# Antibody Fv variants against UPF0337 protein BP1738

Our target is UPF0337 protein BP1738: MNNDIVAGKWKQLTGKAKAAWGELTDDELTRTEGNAERLAGLIQERYGKTKEQAQREVREFFDRNP

We start from this antibody Fv, its heavy chain (HC) and light chain (LC) each numbered sequentially: VH: QVQLQESGPGLVKPSQTLSLTCSFSGFSLDTGYHLVGWIRQPSGKGLEWLAHISSSDITDYNPSLKSRLTISKDTSKNQVSLKITSVTAADTAVYFCAHARGFTLRFDYWGQGTLVTVSS VL: DIQMTQSTSSLSASVGDRVTITCRASQSIKKNLNWYQQKPGKAVKLLILYASKLQSGVPSRFSGSGSGTDYTLTISSLQQEDFATYFCQQAYGDSGTFGQGTKLEIK

In silico complex, binder last:
């Protein structure tokens, strides 16, 4: 598997991430590279959620978008 | 499309438990990214958020009322319930349920509300 | 706990006026601020989300602004149907606290 396939898959999911959290920009989502810890950090910063809650939301997001 | 409707007892005596039901359509709480919240409004007063529950069973409560509140869902019936224990006259209000999309607290669709009066 | 204050409880205005309603949070909420409209006998309506984004179907005369602790709702040219009570609501973290409301009345 090459980087284009992986990048294309995450790029496909960023629209769904914006549906889930609303205020995350394409640039911010691209910089996470689909990394769960980076996404949870962005959610904590933007929405004031606890680490535990942000991690739960991220886990739910990826479980519903395999 | 999204519709919510509250039902409740109308009249409750002090010290009893108030039970409310929100019946909804146009979304499901067993899939996707949905929240249902409860908000109340005493006559002539502002809106007070009480609790919410998500598709992923994340629940949150107003801290000042948390010891008296229980929120639950029945996804097979498309219902959310709220219980408030040990009611007093201060719990007299119109009770609303409302929908929020995603993991946000943006209540984009509301029910019409149901009046609950606490009186002996 | 985050407290939301709408310092003006009622405001009188005439059709055609520009109206501004303010809301203050007890701490920074980083634009996690929504505005709602309530009329008697009608469902509460979401107007503005994330401080400045217009909800679908809401007339463009409504706008929101602000950051940090201070937020405003503006109606650029008041219409007869805009007489209502307006609530701000913070959505920072896992709670959703409302302001006390501002009732907009016909002068």
């Amino acid at each position: 598997m090459n980087n284009d396939i992986v990048a294309g898959k995450w790029k496909q999911l960023t629209g769904k991430a914006k549906a889930a959290w609303g205020e995350l920009t394409d640039d911010e989502l691209t910089r996470t590279e689909g990394n769960a810890e980076r996404l949870a950090g962005l959610i904590q910063e933007r929405y004031g959620k606890t680490k535990e809650q942000a991690q739960r939301e991220v886990r739910e997001f990826f479980d519903r978008n395999p | 499309q999204v519709q919510l409707q509250e039902s409740g007892p109308g009249l409750v005596k002090p010290s009893q438990t108030l039970s409310l039901t929100c019946s909804f359509s146009g979304f499901s709480l067993d899939t996707g990214y949905h929240l249902v919240g409860w908000i109340r409004q005493p006559s002539g007063k502002g809106l007070e958020w009480l609790a919410h529950i998500s598709s992923s069973d994340i629940t949150d409560y107003n801290p000042s009322l948390k010891s008296r509140l229980t929120i639950s869902k029945d996804t097979s019936k498309n219902q959310v319930s709220l219980k408030i224990t040990s009611v007093t006259a201060a719990d007299t209000a119109v009770y609303f349920c409302a929908h929020a999309r995603g993991f946000t607290l943006r209540f984009d669709y509301w029910g019409q509300g149901t009046l609950v009066t606490v009186s002996s | 706990d985050i407290q939301m204050t709408q310092s003006t409880s009622s405001l009188s205005a005439s059709v055609g006026d520009r109206v501004t309603i303010t809301c203050r949070a007890s701490q920074s909420i980083k634009k996690n601020l929504n505005w709602y409209q309530q009329k008697p006998g009608k469902a509460v309506k979401l107007l503005i989300l994330y401080a400045s984004k217009l909800q679908s179907g809401v007339p463009s005369r409504f706008s929101g602004s602000g950051s940090g602790t201070d937020y405003t709702l503006t109606i650029s040219s008041l219409q007869q149907e805009d007489f209502a009570t307006y609530f701000c609501q913070q959505a920072y973290g896992d709670s959703g606290t409302f302001g006390q409301g501002t009732k907009l009345e016909i002068k």

Every structure and every effect on binding we discuss comes from a prediction model, and none from a laboratory measurement.

## HC Asp60 to Tyr, LC Asn32 to Phe

Our first candidate changes HC Asp60 to Tyr and LC Asn32 to Phe, and is predicted to be tolerated, ranking level with the start. LC Asn32 hydrogen bonds to the backbone of target Arg46, whereas Phe rests against target Glu23, Arg46 and Tyr47. HC Tyr60 makes fuller contact with target Gln53, but LC Lys30 loses its salt bridge to target Glu45. Gains and losses may cancel, and the start remains the running best.

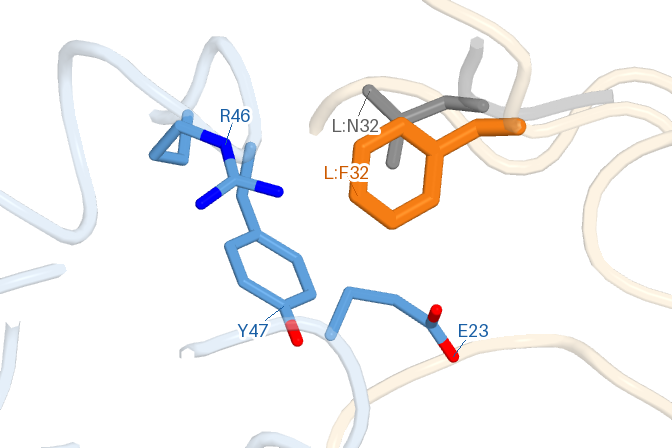
LC Asn32 to Phe, with the old side chain gray, the new one orange, and target Glu23, Arg46 and Tyr47 blue. Each close-up shows one of several predicted models, with close polar atoms joined by dashes; the text follows the consensus of the predictions, so the two can differ.

## LC Asn32 to Leu, LC Tyr92 to Phe

Changing LC Asn32 to Leu and LC Tyr92 to Phe is predicted to impair binding. Leu trades the hydrogen bond to target Arg46 for packing against target Glu23 and Tyr47. Phe lacks the tyrosine hydroxyl but still lies against target Tyr47 and Gly48. Both mutations remove a polar group, and we cannot tell which is responsible.

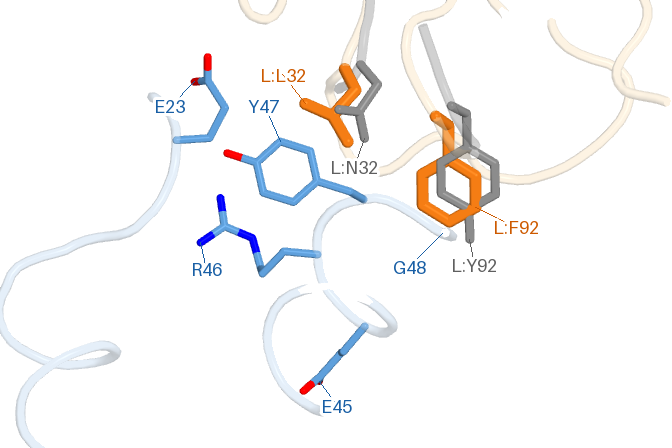
LC Tyr92 to Phe and LC Asn32 to Leu, with target Glu23, Arg46, Tyr47 and Gly48.

## HC Tyr33 to Phe, LC Leu49 to Tyr

With HC Tyr33 to Phe and LC Leu49 to Tyr, the ranking hardly moves, so we keep the start. The HC ring gives up a hydrogen bond to target Asn65 but stays against target Ala20, Phe61 and Arg64, suggesting that its hydroxyl is dispensable. LC position 49, in the framework, only grazes target Glu23 with either side chain.

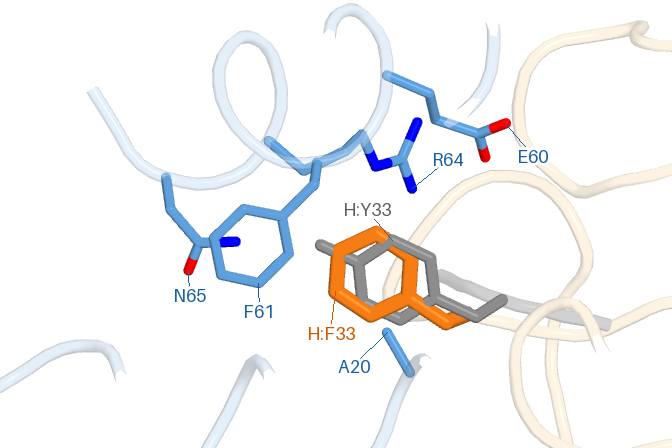
HC Tyr33 to Phe, among target Ala20, Phe61, Arg64 and Asn65.

## LC Lys30 to Tyr, LC Asn32 to Tyr

Next come LC Lys30 to Tyr and LC Asn32 to Tyr, together predicted to be severely damaging. In the running best, the lysine holds target Glu45 through a salt bridge and a hydrogen bond to its backbone, while the asparagine bonds to the backbone of target Arg46. The candidate cannot be placed reliably on the target, so we can only suspect that two bulky rings fit this polar patch poorly.

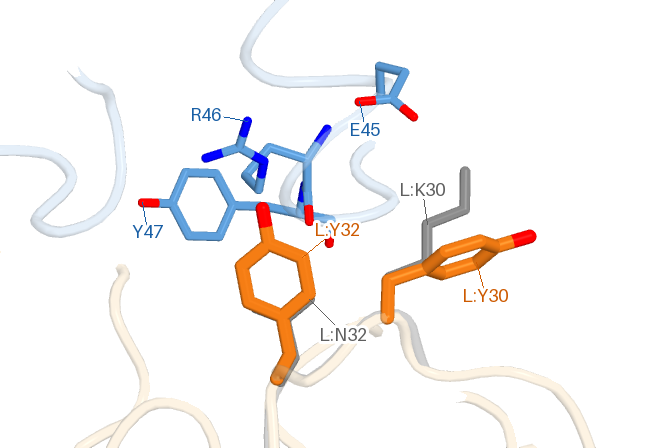
LC Lys30 to Tyr and LC Asn32 to Tyr, overlaid on the earlier design's pose beside target Glu45, Arg46 and Tyr47.

## HC Ser56 to Gly, LC Asn32 to Leu

Pairing HC Ser56 to Gly with LC Asn32 to Leu is predicted to be tolerated, without displacing the start. Where Ser leans on target Glu60, Gly hydrogen bonds to it through the backbone, and HC Ser54 bonds to it too. Leu meets target Tyr47, but the bond to target Arg46 and the salt bridge to target Glu45 disappear. An HC gain may be offsetting an LC loss.

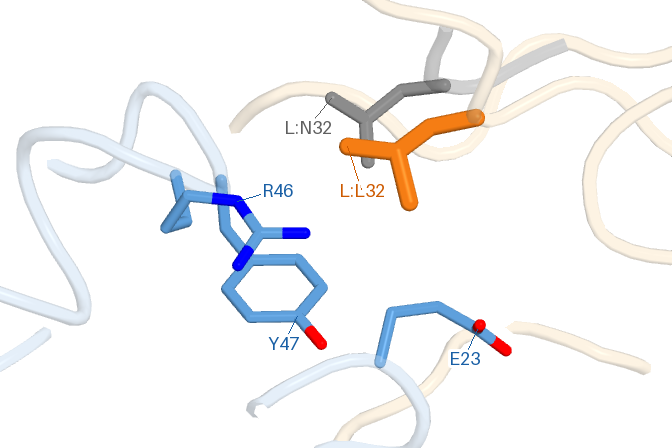
LC Asn32 to Leu, near target Glu23, Arg46 and Tyr47.

## HC Thr31 to Arg, HC Asp57 to Gly

The candidate carrying HC Thr31 to Arg and HC Asp57 to Gly ranks about the same as the start and is set aside. HC position 31 just brushes target Arg64 before and after, and HC position 57 finds no lasting partner. These charge changes probably lie too far toward the edge to matter here.

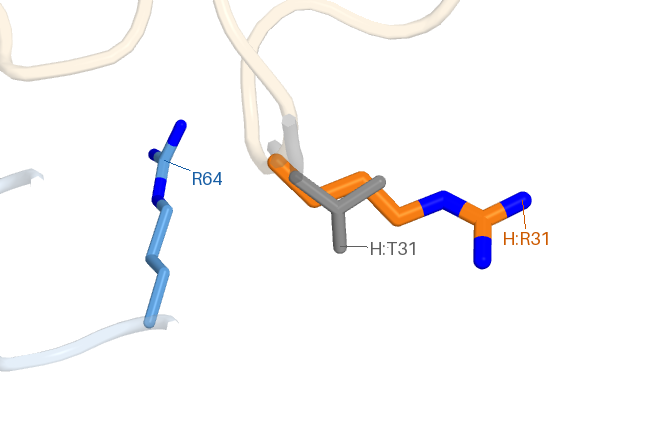
HC Thr31 to Arg, beside target Arg64.

## HC Gly32 to Gln, HC Phe103 to Tyr

HC Gly32 to Gln and HC Phe103 to Tyr are predicted to be tolerated, leaving the running best unchanged. Tyr preserves what Phe does: packing against target Ala20, Trp21, Glu57 and Glu60, with backbone hydrogen bonds to target Ala20 and Lys49. It also adds a bond to target Glu60. Gln loses glycine's backbone bond to target Arg64, but HC Asp30 picks one up, perhaps compensating.

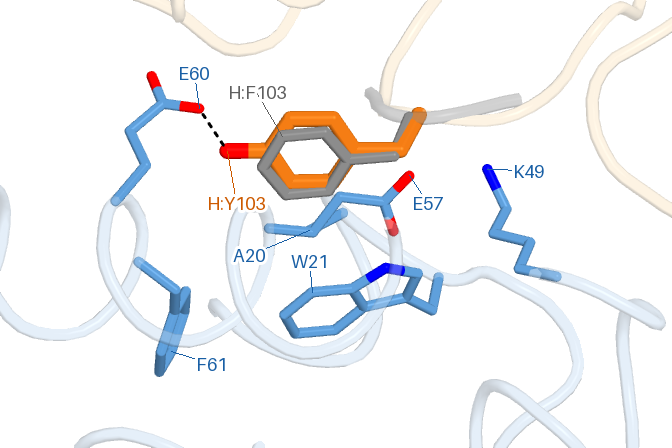
HC Phe103 to Tyr, among target Ala20, Trp21, Lys49, Glu57 and Glu60.

## LC Asn32 to Leu, LC Asp94 to Thr

Now we combine LC Asn32 to Leu with LC Asp94 to Thr, and the candidate ranks lower. Leu again swaps the bond to target Arg46 for contact with target Glu23 and Tyr47, while Thr settles against target Gln53, which Asp scarcely reaches. LC Lys30 and LC Lys53 lose their salt bridges to target Glu45 and Glu23, respectively. The added packing may not repay these polar losses.

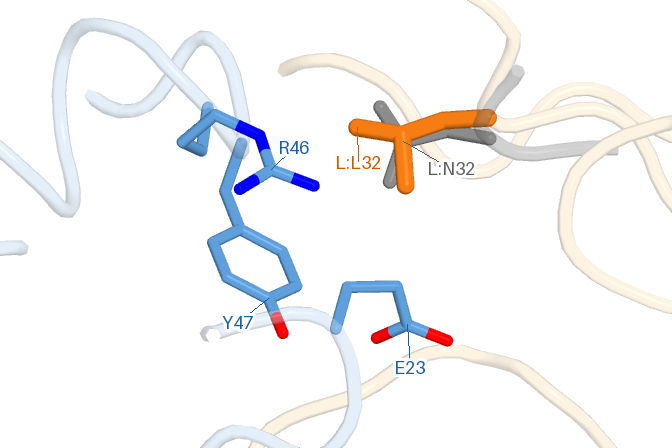
LC Asn32 to Leu, with target Glu23, Arg46 and Tyr47.

## HC Gly32 to Arg, HC Arg101 to Met

Mutating HC Gly32 to Arg and HC Arg101 to Met is predicted to impair binding greatly. Beforehand, the glycine backbone bonds to target Arg64, and HC Arg101 lightly touches target Ala19. Afterward, we have no trustworthy arrangement to inspect. A positive charge beside target Arg64 could be repelled, but losing HC Arg101 could matter as well.

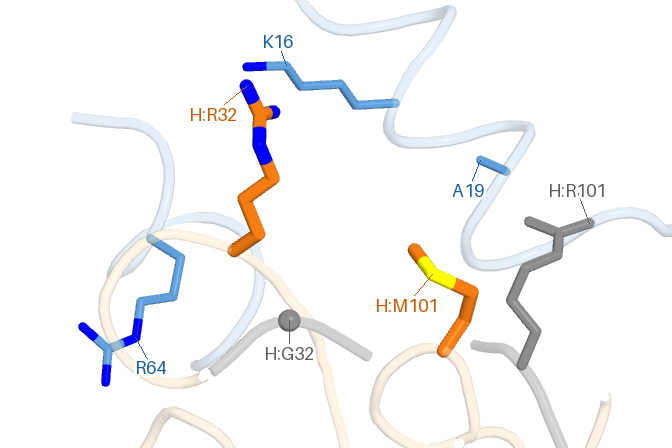
HC Gly32 to Arg and HC Arg101 to Met, with target Lys16, Ala19 and Arg64.

## HC Asp60 to Asn, HC Thr104 to Ile

HC Asp60 to Asn with HC Thr104 to Ile is predicted to be advantageous, and this candidate becomes the running best. Thr only skims target Ala20 and Trp21, whereas Ile nestles against target Trp21 and Tyr47. A larger hydrophobic side chain plausibly suits those aromatic rings. Asn, like Asp, hardly meets target Gln53, so Ile offers the more visible explanation, though neither mutation is tested alone.

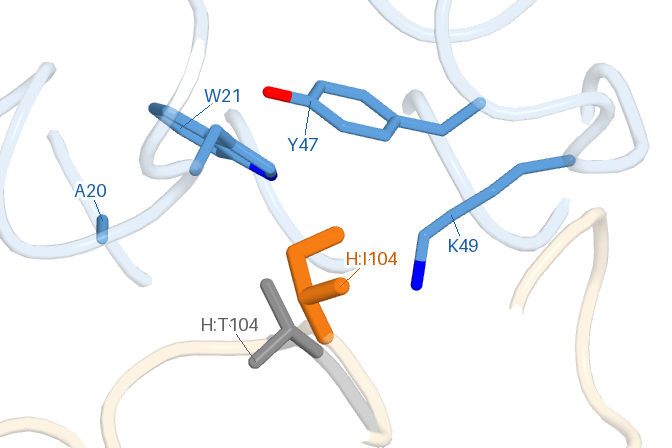
HC Thr104 to Ile, near target Ala20, Trp21, Tyr47 and Lys49.

## HC Tyr33 to Phe, HC Ser56 to Gly

On that background, HC Tyr33 to Phe and HC Ser56 to Gly are predicted to improve binding, and we carry both forward. Phe keeps target Phe61 and Arg64, shifts from target Ala20 to Glu60, and drops the bond to target Asn65. Gly again offers its backbone to target Glu60, perhaps because the loop can approach more closely. Each mutation appears earlier in a neutral pair, so their company seems to matter.

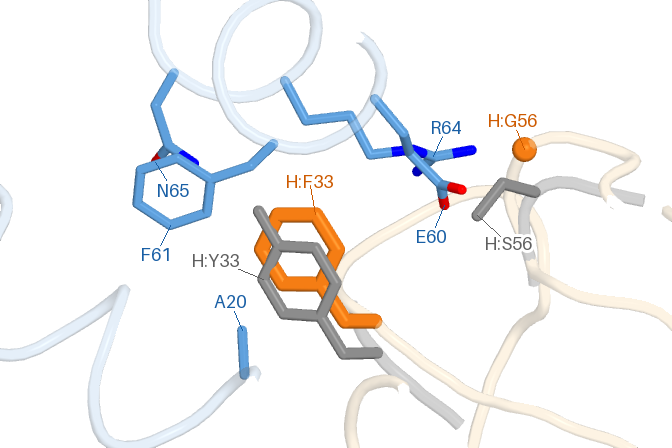
HC Tyr33 to Phe and HC Ser56 to Gly, with target Ala20, Glu60, Phe61, Arg64 and Asn65.

## HC Gly56 to Leu, LC Lys53 to Arg

With HC Gly56 to Leu and LC Lys53 to Arg, the candidate ranks lower than the running best. Leu replaces the backbone bond to target Glu60 with packing against target Glu60 and Arg64, and HC Phe33 loses both of those contacts, which suggests crowding. Arg retains the salt bridge to target Glu23 but not lysine's packing there, so either mutation could contribute.

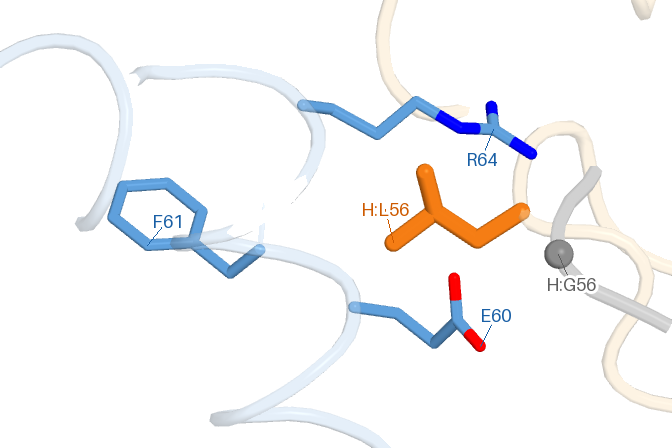
HC Gly56 to Leu, beside target Glu60, Phe61 and Arg64.

## HC Asp30 to Gly, HC Ser54 to Asp

HC Asp30 to Gly plus HC Ser54 to Asp is predicted to be tolerated, with no gain to carry forward. HC position 30 bonds to target Arg64 through its backbone, which Gly still does. Asp loses serine's hydrogen bond to target Glu60, as we might expect between two acids, yet the pair shows no clear net cost.

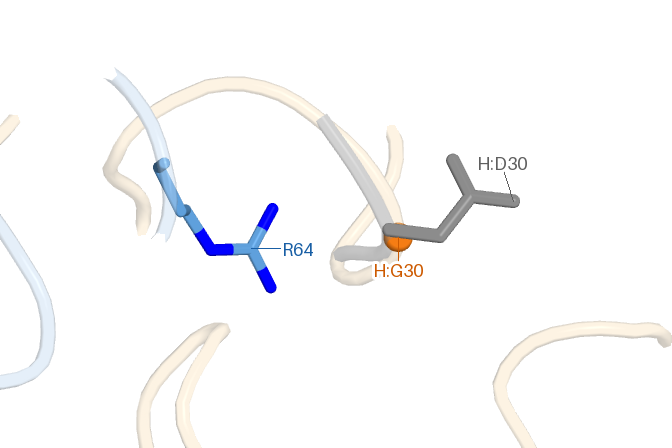
HC Asp30 to Gly, next to target Arg64.

## HC Asp57 to Gly, LC Asp94 to Asn

Changing HC Asp57 to Gly and LC Asp94 to Asn gives a candidate that ranks higher and takes over as the running best. Gly makes faint contact with target Glu60, while Asn stays against target Gln53 but loses a hydrogen bond to target Thr50. These contacts explain little. Removing two negative charges may ease repulsion from target Glu57 and Glu60, although earlier pairs that remove either aspartate bring no gain.

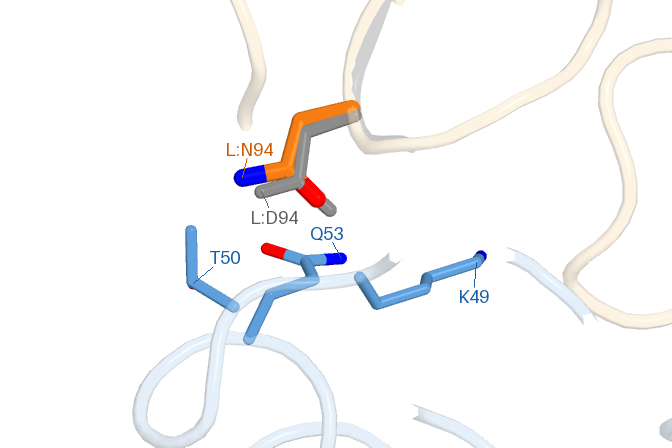
LC Asp94 to Asn, with target Lys49, Thr50 and Gln53.

## HC Gly32 to Asn, HC Phe103 to Glu

HC Gly32 to Asn together with HC Phe103 to Glu is predicted to be highly damaging. No dependable complex emerges, so we reason from the old contacts. Glu puts a negative charge where a ring lies against target Trp21, Glu57 and Glu60, probably sacrificing packing and adding repulsion. Asn may also disturb the backbone bond to target Arg64, although Gln is tolerated there in an earlier pair.

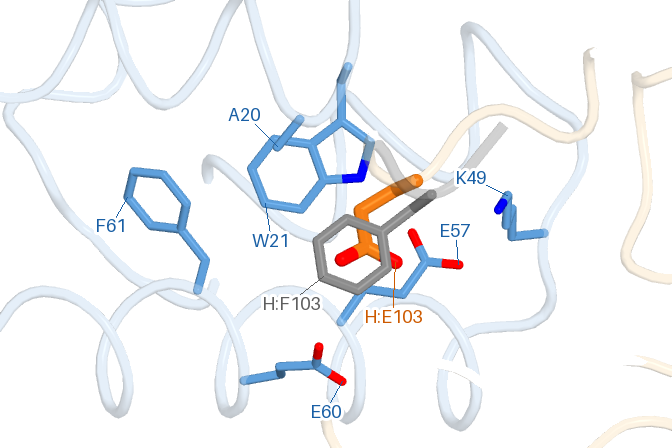
HC Phe103 to Glu, overlaid on the earlier design's pose among target Ala20, Trp21, Glu57 and Glu60.

## HC Ser54 to Asn, LC Tyr92 to Phe

The combination of HC Ser54 to Asn and LC Tyr92 to Phe ranks lower. Asn still bonds to target Glu60, and Phe still covers target Tyr47 and Gly48, so the direct contacts leave the drop unexplained. Both candidates containing LC Phe92 fare worse, which hints at a role for the hydroxyl without isolating it.

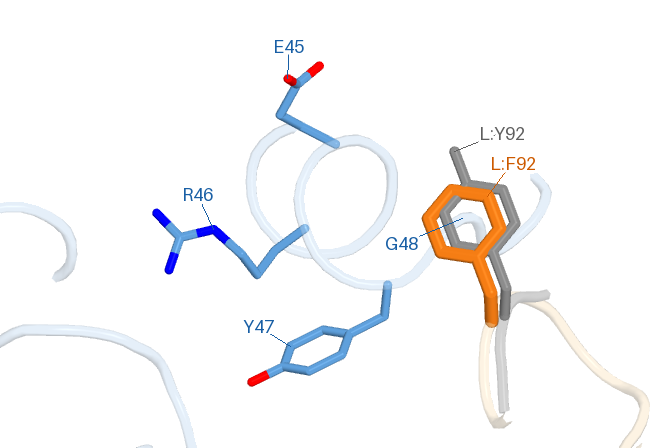
LC Tyr92 to Phe, near target Glu45, Arg46, Tyr47 and Gly48.

## HC Arg101 to Ile, LC Gly93 to Ile

HC Arg101 to Ile and LC Gly93 to Ile are predicted to impair binding sharply. LC Gly93 bonds backbone to backbone with target Tyr47, while Ile loses that bond and presses on target Gly48. A branched side chain may hold the backbones apart. HC position 101 stays in marginal contact with target Ala19, but both candidates that replace its Arg fall steeply, so we cannot dismiss that mutation.

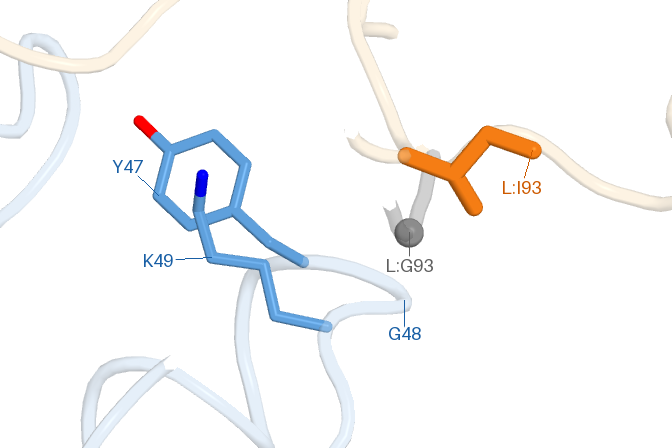
LC Gly93 to Ile, beside target Tyr47, Gly48 and Lys49.

## The mutations carried forward

The overall best combines HC Tyr33 to Phe, HC Ser56 to Gly, HC Asp57 to Gly, HC Asp60 to Asn, HC Thr104 to Ile and LC Asp94 to Asn. It ranks far higher than the start, and its interface is predicted with confidence.

Here is its sequence: VH: QVQLQESGPGLVKPSQTLSLTCSFSGFSLDTGFHLVGWIRQPSGKGLEWLAHISSGGITNYNPSLKSRLTISKDTSKNQVSLKITSVTAADTAVYFCAHARGFILRFDYWGQGTLVTVSS VL: DIQMTQSTSSLSASVGDRVTITCRASQSIKKNLNWYQQKPGKAVKLLILYASKLQSGVPSRFSGSGSGTDYTLTISSLQQEDFATYFCQQAYGNSGTFGQGTKLEIK

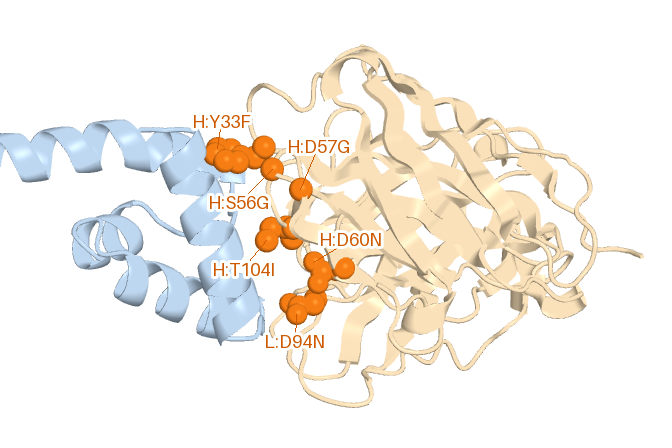
The whole final complex, with the target pale blue, the binder pale orange and side chains that differ from the start as orange spheres.

## What this target wants from a binder

The predictions favor a hydrophobic center: an aromatic ring at HC 103 against target Ala20 and Trp21, Ile at HC 104 against target Trp21 and Tyr47, and an aromatic ring at HC 33 against target Phe61 and Arg64.

Around it, they favor backbone hydrogen bonds, with glycines at HC 32, HC 56 and LC 93 reaching target Arg64, Glu60 and Tyr47, respectively. The positive HC Arg106 and LC Lys53 pair with target Glu23, LC Asn32 bonds to the backbone of target Arg46, and LC Tyr92 covers target Tyr47 and Gly48. The preferred design is also uncharged at HC 57, HC 60 and LC 94.

Because the mutations come in pairs, our cautions about single positions are inferences. The predictions argue against an acid at HC 103, Arg at HC 32, bulk at HC 56 or LC 93, tyrosines at both LC 30 and LC 32, and replacing HC Arg101 or LC Tyr92.